Editing an antibody Fv against a fungal TUDOR domain protein

The target is the hypervirulence associated protein TUDOR domain-containing protein from leotiomyceta.

Target sequence, whose residues appear without a prefix: MPQYKEGQNVRYKPVGGPDSNTPESTGCIMSVLTEPGTQAGRNVDASESRPRYEIENQNTGKTTTIYEENILGTV

Starting Fv, numbered sequentially along each chain, heavy (H:) and light (L:): VH: QVQLPESGPRLVKPSETLSLTCSVSGEDISSGDFEVTWIRQHPGKGLEWIGNIFTTGFPFYSPSLKTRLTISIDTSKNQFYLRLNSATAADTAVYYCARPGEEDDEEEPDVAGTVVWGQGTTVTVSS VL: DIVMTQSPLSLPVTPGEPASISCRSSQSHLYSNSKITVDWYLQKPGQSPQLLIYLTSDRASGVPDRFSGSGSGTYFTLKISRVEAEDVGVYYCMQASQLTITFGQGTKVEIK

The two are predicted to dock like this:
């Protein structure tokens, strides 16, 4: 079950797992997938137990796609 | 830095299975959001997508190759595999593995800003 | 399946002049109303391909600003504002959607 929804602002790590040294980013959730589909110009695997999020970075405006574990919380 | 050397037999006989390995160095594929895409290039021709696989173990296959194709992962060896059954001369190509990378921008990391490619390995399907 | 058609297939250029390559998709949208985006790759002679542009208009890391991408719907363009000798090679457009990936046929750019 997705913890987050379209329109929420979140802190997240765009690369590396949640425990990586990657700096935090902030952005807005643009879409949520609970089944395989397309986000950020890429085909991705997704499920109800592992939802995937399309996020637009607040500072750069660039879009990425990540699993829920890379979302650190709402802002 | 991440590197993706491809390896496997350079010569495959018709009707046999074409098997290739993509070895990942510079990163542990058992963690995070990792994927590998297989792409080939026939002599003198353009790029053709074969398929890809994610760390979840879920593969996506080219419809034209789907019935002959298996892509798999072994996280303990940090490797991805391509297996194409019933090879024909039409499978002769340079085979690449590739994955999305990241250029670490100190201020704003960018997930989609790079793609890392292997150097390619030539496979010939011939008697 | 989405087909990506490039034009021209061969593009002789003079250094210092602009160049433009187009890519047309056979479809403009997906079941979920997602739009098609295009990536552009350059394969220099004897090398693996390298990413130039992603999400239609974003430059990949380290790519010079003389490269720009644009487009929407079914029609996408890569532009080089002033071609340099190092820009020779084959350019490919690519899209990922509907659990598939499709490349255009390639555009060979060479010095005339």
């Amino acid at each position: 079950m997705p913890q987050y929804k379209e329109g929420q602002n979140v802190r997240y790590k765009p690369v590396g797992g949640p425990d990586s040294n990657t700096p935090e980013s902030t952005g807005c959730i643009m879409s949520v997938l609970t089944e395989p589909g397309t986000q950020a110009g890429r085909n991705v695997d997704a499920s109800e137990s592992r939802p995937r999020y399309e996020i637009e970075n607040q500072n750069t405006g660039k879009t990425t796609t990540i699993y829920e574990e890379n979302i650190l919380g709402t802002v | 830095q991440v590197q993706l050397p491809e390896s496997g037999p350079r010569l495959v006989k018709p009707s046999e299975t074409l098997s290739l390995t993509c070895s990942v160095s510079g990163e542990d594929i058992s963690s995070g959001d990792f994927e590998v895409t297989w792409i080939r290039q026939h002599p003198g021709k353009g790029l053709e997508w074969i398929g890809n696989i994610f760390t979840t173990g879920f593969p996506f296959y080219s419809p034209s190759l789907k019935t002959r194709l298996t892509i798999s992962i072994d996280t303990s060896k940090n490797q991805f595999y391509l297996r194409l059954n019933s090879a024909t001369a039409a499978d002769t190509a340079v085979y690449y593995c590739a994955r999305p990378g990241e250029e670490d921008d100190e201020e704003e990391p960018d997930v989609a800003g790079t793609v890392v490619w292997g150097q390619g390995t030539t496979v010939t399907v011939s008697s | 399946d989405i087909v990506m058609t490039q034009s021209p297939l061969s593009l002789p250029v003079t250094p210092g002049e602009p160049a433009s390559i187009s890519c047309r998709s056979s479809q403009s949208h997906l079941y979920s109303n997602s739009k098609i985006t295009v990536d552009w790759y350059l394969q220099k002679p004897g090398q693996s391909p390298q990413l130039l542009i992603y999400l239609t208009s974003d430059r990949a890391s380290g790519v010079p600003d003389r490269f720009s991408g644009s487009g929407s719907g079914t029609y996408f363009t890569l532009k080089i504002s002033r071609v340099e000798a190092e820009d020779v090679g084959v350019y490919y457009c690519m899209q990922a959607s509907q659990l598939t990936i499709t490349f255009g046929q390639g555009t060979k750019v060479e010095i005339k």

Every structure and binding outcome here is a prediction, and none comes from measurement.

What is the net effect on predicted binding when the starting design, the first parent sequence, takes H:F54L and H:P109Y? A net loss. H:Phe54 in CDR-H2 lies against Asn43, Val44 and Asp45, whereas leucine keeps only Asp45. In CDR-H3, H:Pro109 rests on Pro23, but tyrosine merely grazes Pro14. Both edits give up packing, so either may be responsible, and neither is kept.

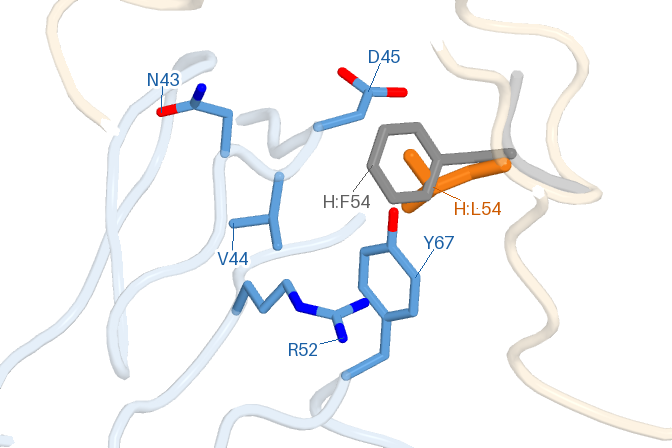
H:F54L beside Asn43, Val44 and Asp45, with the old side chain gray, the new one orange and target residues blue. Throughout, dashed lines are the polar contacts of just the one model drawn; only those that persist from model to model count as bonds in the text.

Is modelled binding preserved, improved or reduced following H:F58P and L:I101R? Greatly reduced. Proline gives up the packing of H:Phe58 against Pro36 and Asp45. The new CDR-L3 arginine hydrogen-bonds to Asn43 and the Gly41 backbone, but the binder shifts and L:Thr100 loses its backbone bond to Asn43. The new bonds apparently cannot make up for the disruption, and the parent sequence stays.

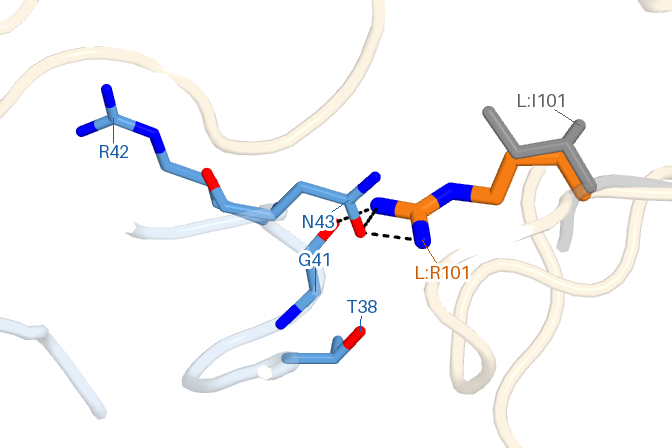
L:I101R near Gly41, Arg42 and Asn43, with the old binder laid onto the new pose.

What do H:P109S and L:T100N do to the predicted interaction? They loosen it severely, and both are dropped. In the parent sequence, the proline meets Pro23 and the threonine makes a backbone hydrogen bond to Asn43. The variant cannot be placed reliably on the target, so its contacts offer no explanation.

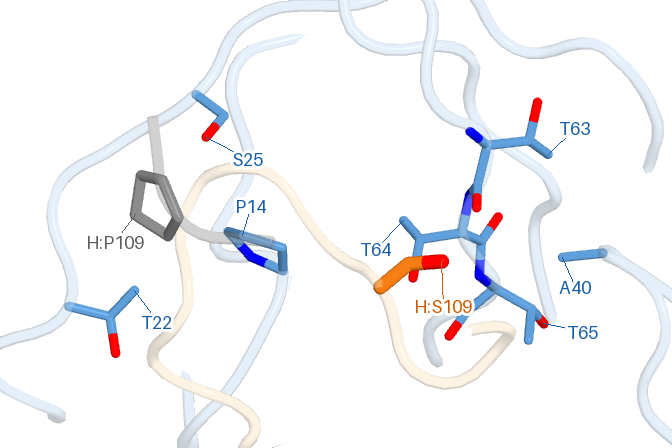
H:P109S laid onto the earlier design's pose, with Pro14, Thr22 and Ser25 among the target residues.

With H:T56E and L:S97L, would the binder be expected to hold the target more firmly? No, far less firmly, and the pair is discarded. H:Thr56 hydrogen-bonds to Asp45, and L:Ser97 makes a backbone bond to Asn43. Glutamate beside Asp45 could bring charge repulsion, but that remains a guess because the variant has no dependable pose.

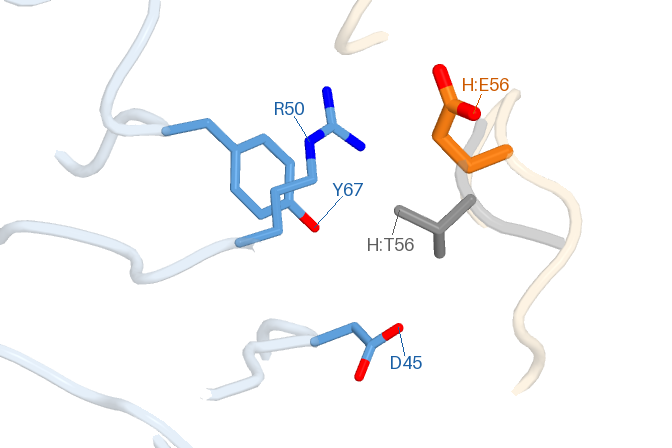
H:T56E with Asp45, Arg50 and Tyr67.

Are H:F60L and L:A96Y harmful or helpful to predicted binding? Harmful, apparently. H:Phe60 covers Asn43 and Val44, while leucine hardly reaches Asn43. The CDR-L3 tyrosine settles against Gly41, which alanine only brushed, and the binder shifts, bringing H:Glu108 to Asn57 and Lys62. Either the lost ring or the added bulk could be the cause, and the parent sequence stands.

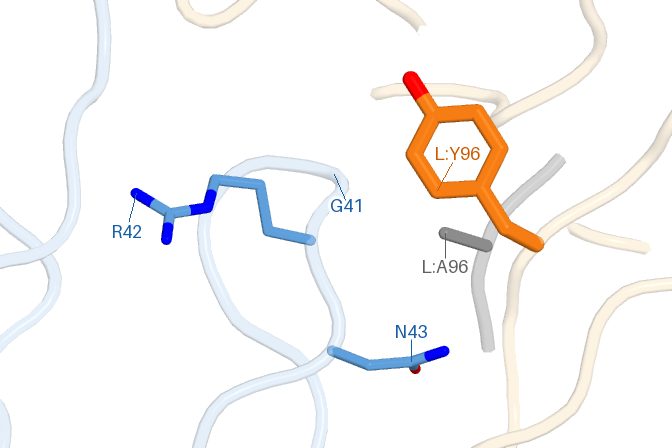
L:A96Y beside Gly41, Arg42 and Asn43.

True or false: H:G32L and H:D33Y weaken modelled binding? False; it barely shifts. These CDR-H1 edits remove a faint contact with Arg50 and trade packing against Tyr67 for packing against Gly16, while H:Pro109 gains Pro14. The exchange seems about even and is not carried forward.

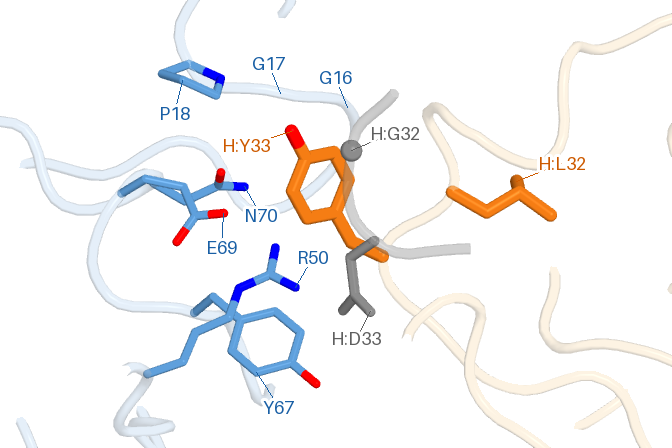
H:D33Y and H:G32L with Gly16, Arg50 and Tyr67.

What is the net effect of H:F54Y and H:F60S on computed binding? A large net loss, so neither is retained. Both phenylalanines lie against Asn43 and Val44 in the parent sequence. Serine removes one ring and tyrosine adds a hydroxyl to the other, which may spoil that fit, though no trustworthy pose is available to show it.

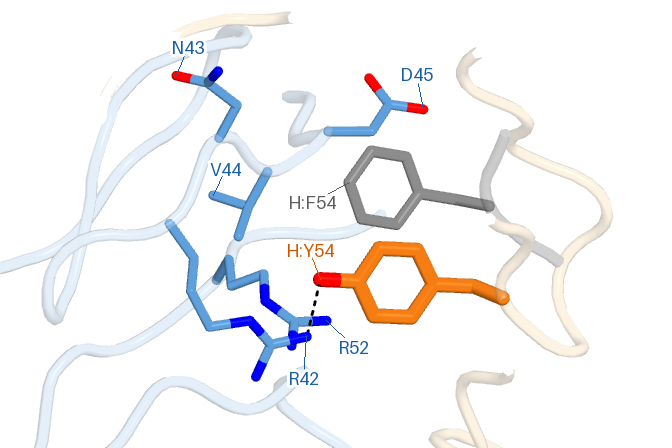
H:F54Y with Asn43, Val44 and Asp45.

Is predicted binding preserved, improved or reduced following H:F58R and L:A96V? Improved. H:Arg58 keeps the phenylalanine's packing against Pro36 and Asp45 and adds a salt bridge to Asp45, as its long stem and charged tip allow. L:Val96 fits against Gly41, Arg42 and Asn43, which alanine only skimmed. Elsewhere, H:Asp110 gains a hydrogen bond to Thr60 and L:Thr100 loses its bond to Asn43. Either edit may contribute, and both enter the parent sequence.

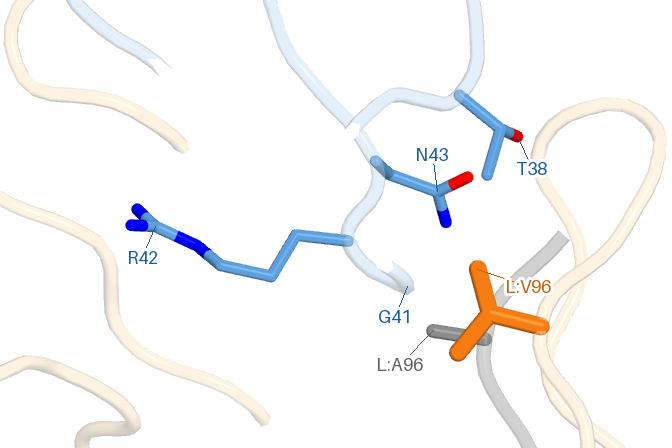
L:A96V beside Thr38, Gly41, Arg42 and Asn43.

What do H:P109E and H:V111T do to the modelled interaction? They loosen it. H:Pro109 now makes a backbone hydrogen bond to Asn57, which glutamate exchanges for glancing contact with Glu24 and Ser25. H:Val111 sits against Pro14 and Val15, whereas the more polar threonine scarcely meets Val15. The CDR-H3 loop seems to lose its footing, and the edits are dropped.

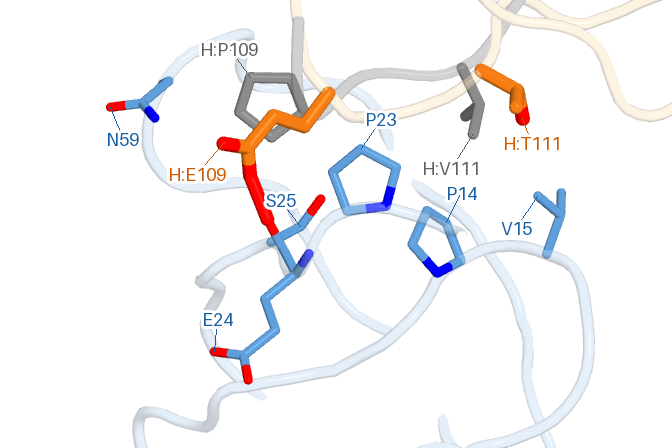
H:P109E and H:V111T with Pro14, Val15, Glu24 and Ser25.

With H:D104Y and H:P109A, would the binder be expected to hold on more firmly? Yes, more firmly. H:Asp104 only brushes Val15 and Thr22, but tyrosine lies against Pro14, Thr22 and Pro23, and aromatic rings pair well with prolines. Alanine gives up the backbone bond to Asn57. The new packing plausibly outweighs that loss, although this step does not separate the edits. Both join the parent sequence.

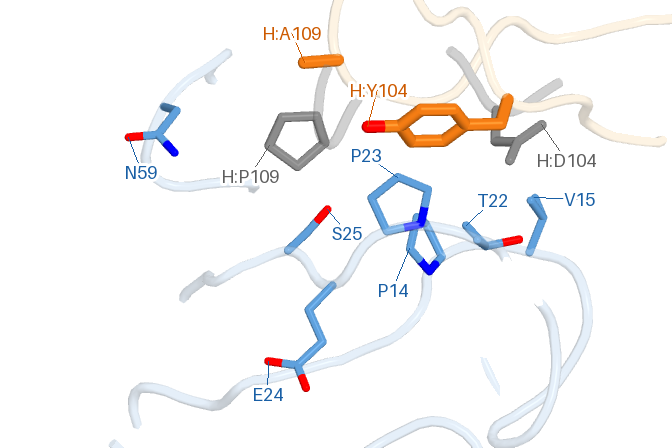
H:D104Y and H:P109A with Pro14, Val15, Thr22 and Pro23.

Are H:D110E and H:A112L harmful or helpful to computed binding? Neither, apparently. H:Asp110 hydrogen-bonds to Asn57 and Thr60, while the longer glutamate forms a salt bridge with Lys62 instead. Leucine just reaches Lys62, where alanine had no lasting contact. With other contacts also coming and going, the changes seem to cancel, and the parent sequence is unchanged.

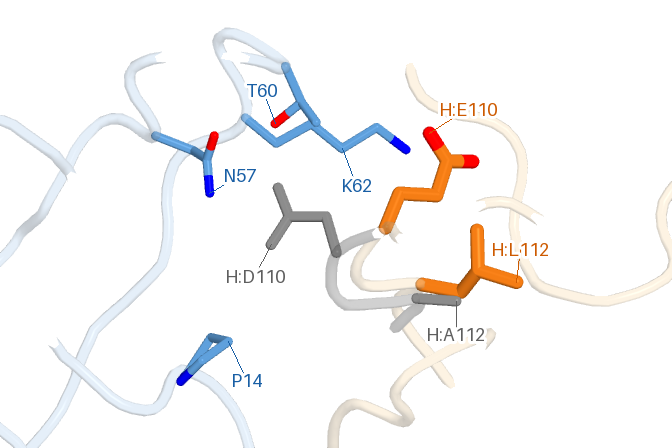
H:D110E and H:A112L with Asn57, Thr60 and Lys62.

True or false: H:T56S and H:V111A make a weaker predicted binder? False, it becomes stronger. Serine keeps the hydrogen bond to Asp45. Alanine loses the valine's packing against Pro14 and its backbone bond to Lys62, but H:Tyr104 gains Val15 and H:Glu108 forms a salt bridge with Lys62. The edited residues' own contacts do not explain the gain; perhaps the loop settles better. Both edits are carried forward.

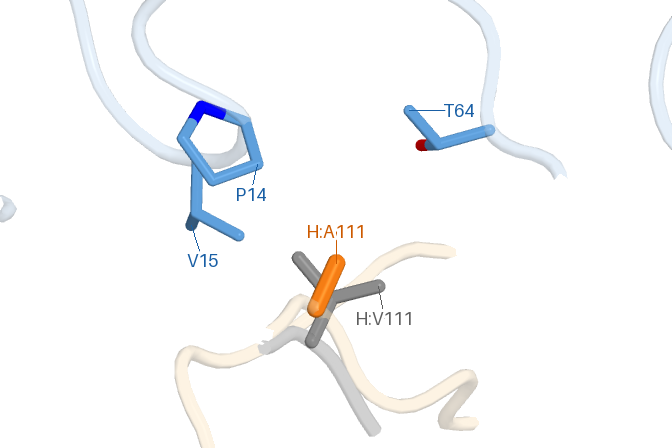
H:V111A beside Pro14, Val15 and Thr64.

What is the net effect of H:A111L and H:A112L on modelled binding? A large net loss. The alanines make little or no contact, whereas H:Leu111 presses against Arg42 and Thr64 and H:Leu112 makes a backbone bond to Arg42. The binder shifts, gaining further contacts with Arg42 but parting H:Asp33 from Tyr67 and breaking the H:Glu102 bond to Thr64. H:Leu112 was tolerated earlier, which casts suspicion on bulk at H:111 or on the combination. Neither edit is kept.

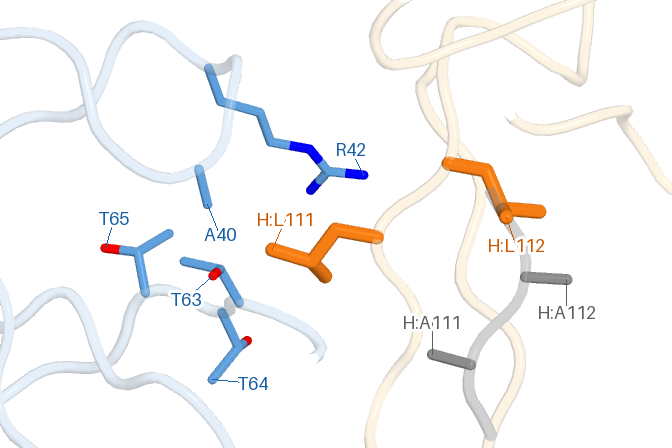
H:A111L and H:A112L near Arg42 and Thr64, with the old binder laid onto the new pose.

Is predicted binding preserved, improved or reduced following H:G32S and L:S34R? Preserved. H:Ser32 loses a faint contact with Arg50. In CDR-L1, arginine replaces an unengaged serine, hydrogen-bonding to the Thr38 backbone and forming a salt bridge with Glu54. These bonds bring no clear benefit, possibly because water competes for the same groups, and the parent sequence stays.

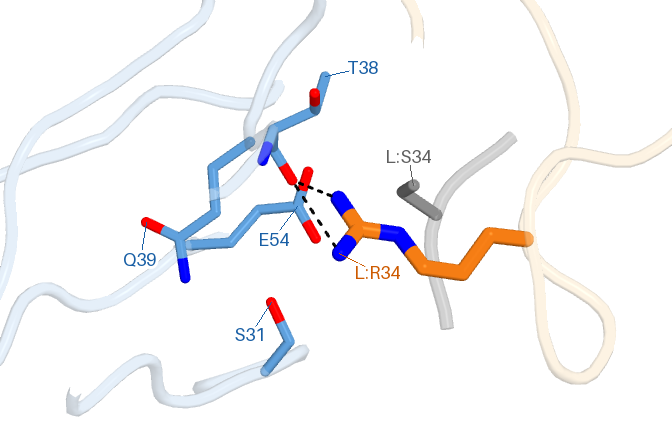
L:S34R with Thr38, Gln39 and Glu54.

What do H:S56T and L:D58G do to the computed interaction? Nothing notable; it holds. Threonine bonds to Asp45 as serine does, suggesting that either small hydroxyl side chain serves. Glycine in CDR-L2 removes a marginal contact with Lys62. Elsewhere, a backbone bond to Thr38 appears while the CDR-H3 glutamates lose their links to Thr64 and Lys62. The edits are not adopted.

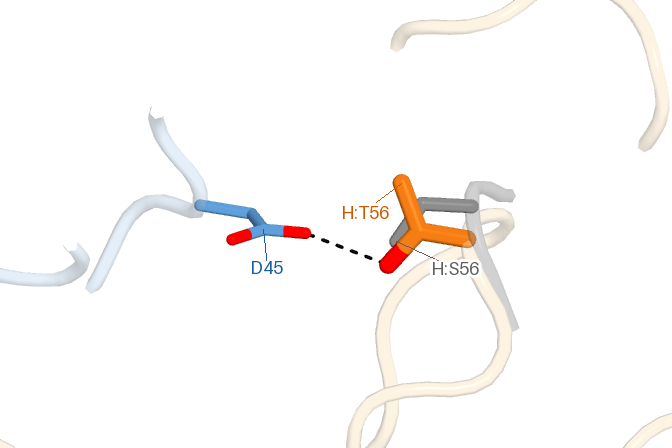
H:S56T beside Asp45.

With L:L55V and L:L99M, would the modelled binder hold on more firmly? No, about as firmly as before. The shorter valine draws back from Ala40. Methionine keeps the leucine's packing against Pro36, Gly37 and Asn43, and although its backbone bond to Asn43 disappears, L:Thr100 gains one. That may compensate, and the parent sequence stands.

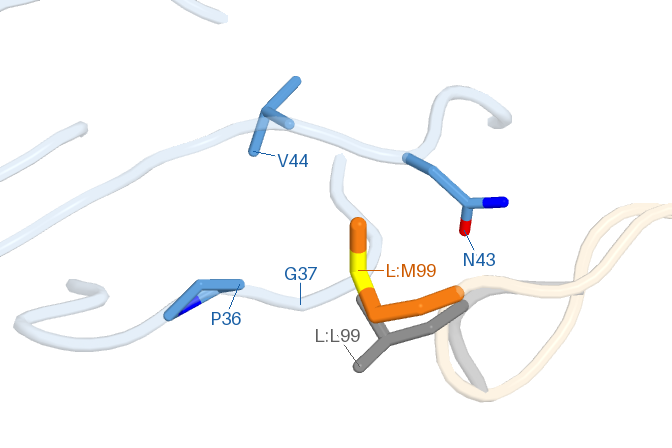
L:L99M with Pro36, Gly37 and Asn43.

Are L:L55H and L:S97N harmful or helpful to predicted binding? Harmful, apparently. Histidine retains the contact with Ala40, bonds to its backbone and also reaches Thr63, while asparagine, like serine, only grazes Thr38. These contacts do not account for the loss. Both edits are discarded.

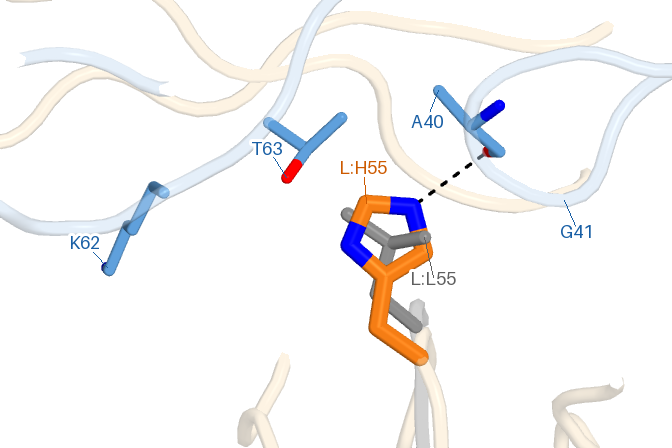
L:L55H with Ala40, Gly41 and Thr63.

True or false: H:R58S and H:A111G weaken computed binding? True, it becomes much weaker. Serine loses both the Asp45 salt bridge and the packing against Pro36, and glycine loses the alanine's light contacts. H:Tyr104 also leaves Pro14 and Thr22, and new light-chain contacts with Thr38 do not compensate. The missing arginine or a more flexible CDR-H3 could be responsible, and neither edit is kept.

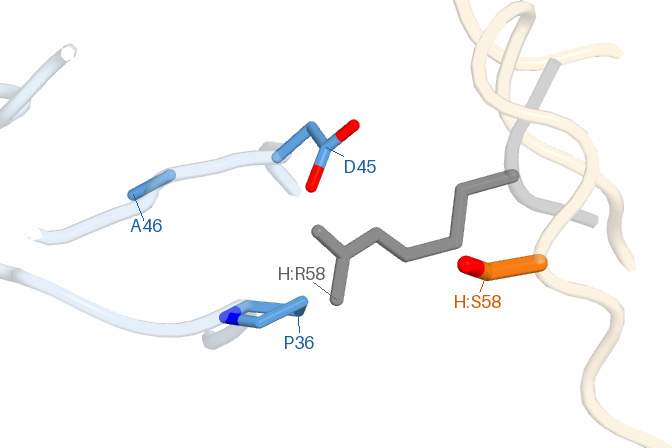
H:R58S with Pro36, Asp45 and Ala46.

The best design carries H:T56S, H:F58R, H:D104Y, H:P109A, H:V111A and L:A96V, and is predicted to bind far better than the start: VH: QVQLPESGPRLVKPSETLSLTCSVSGEDISSGDFEVTWIRQHPGKGLEWIGNIFTSGRPFYSPSLKTRLTISIDTSKNQFYLRLNSATAADTAVYYCARPGEEYDEEEADAAGTVVWGQGTTVTVSS VL: DIVMTQSPLSLPVTPGEPASISCRSSQSHLYSNSKITVDWYLQKPGQSPQLLIYLTSDRASGVPDRFSGSGSGTYFTLKISRVEAEDVGVYYCMQVSQLTITFGQGTKVEIK

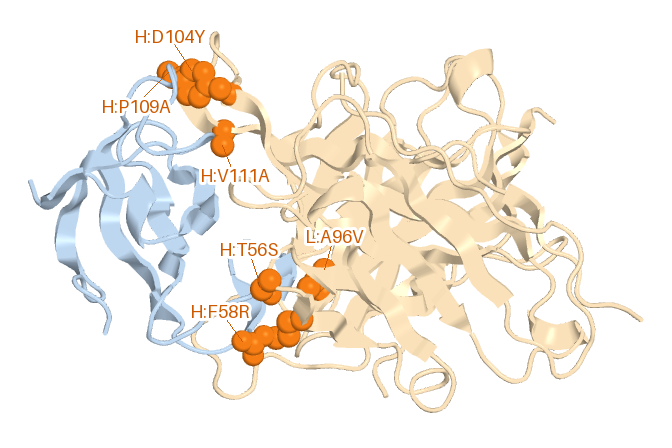
The final complex, with the target pale blue, the binder pale orange and side chains that differ from the start as orange spheres.

The predictions favor a binder that covers the target's Pro36 to Asp45 stretch with CDR-H2 and CDR-L3. That means phenylalanines at H:54 and H:60, a small hydroxyl side chain at H:56 and arginine at H:58 facing Asp45, and nonpolar side chains such as valine at L:96 and leucine or methionine at L:99. Nearby, L:Leu55 covers Ala40. In CDR-H3, they favor tyrosine at H:104 against Pro14 and Pro23, an acidic residue at H:110 near Asn57, Thr60 and Lys62, and alanines at H:109 and H:111.

Because the edits come in pairs, each preference is an inference. The predictions disfavor variants that remove the rings at H:54 or H:60, put glutamate beside Asp45, shorten H:58 to proline or serine, or place leucine or glycine at H:111. Extra hydrogen bonds and salt bridges alone do not ensure better predicted binding, especially when the binder shifts on the target.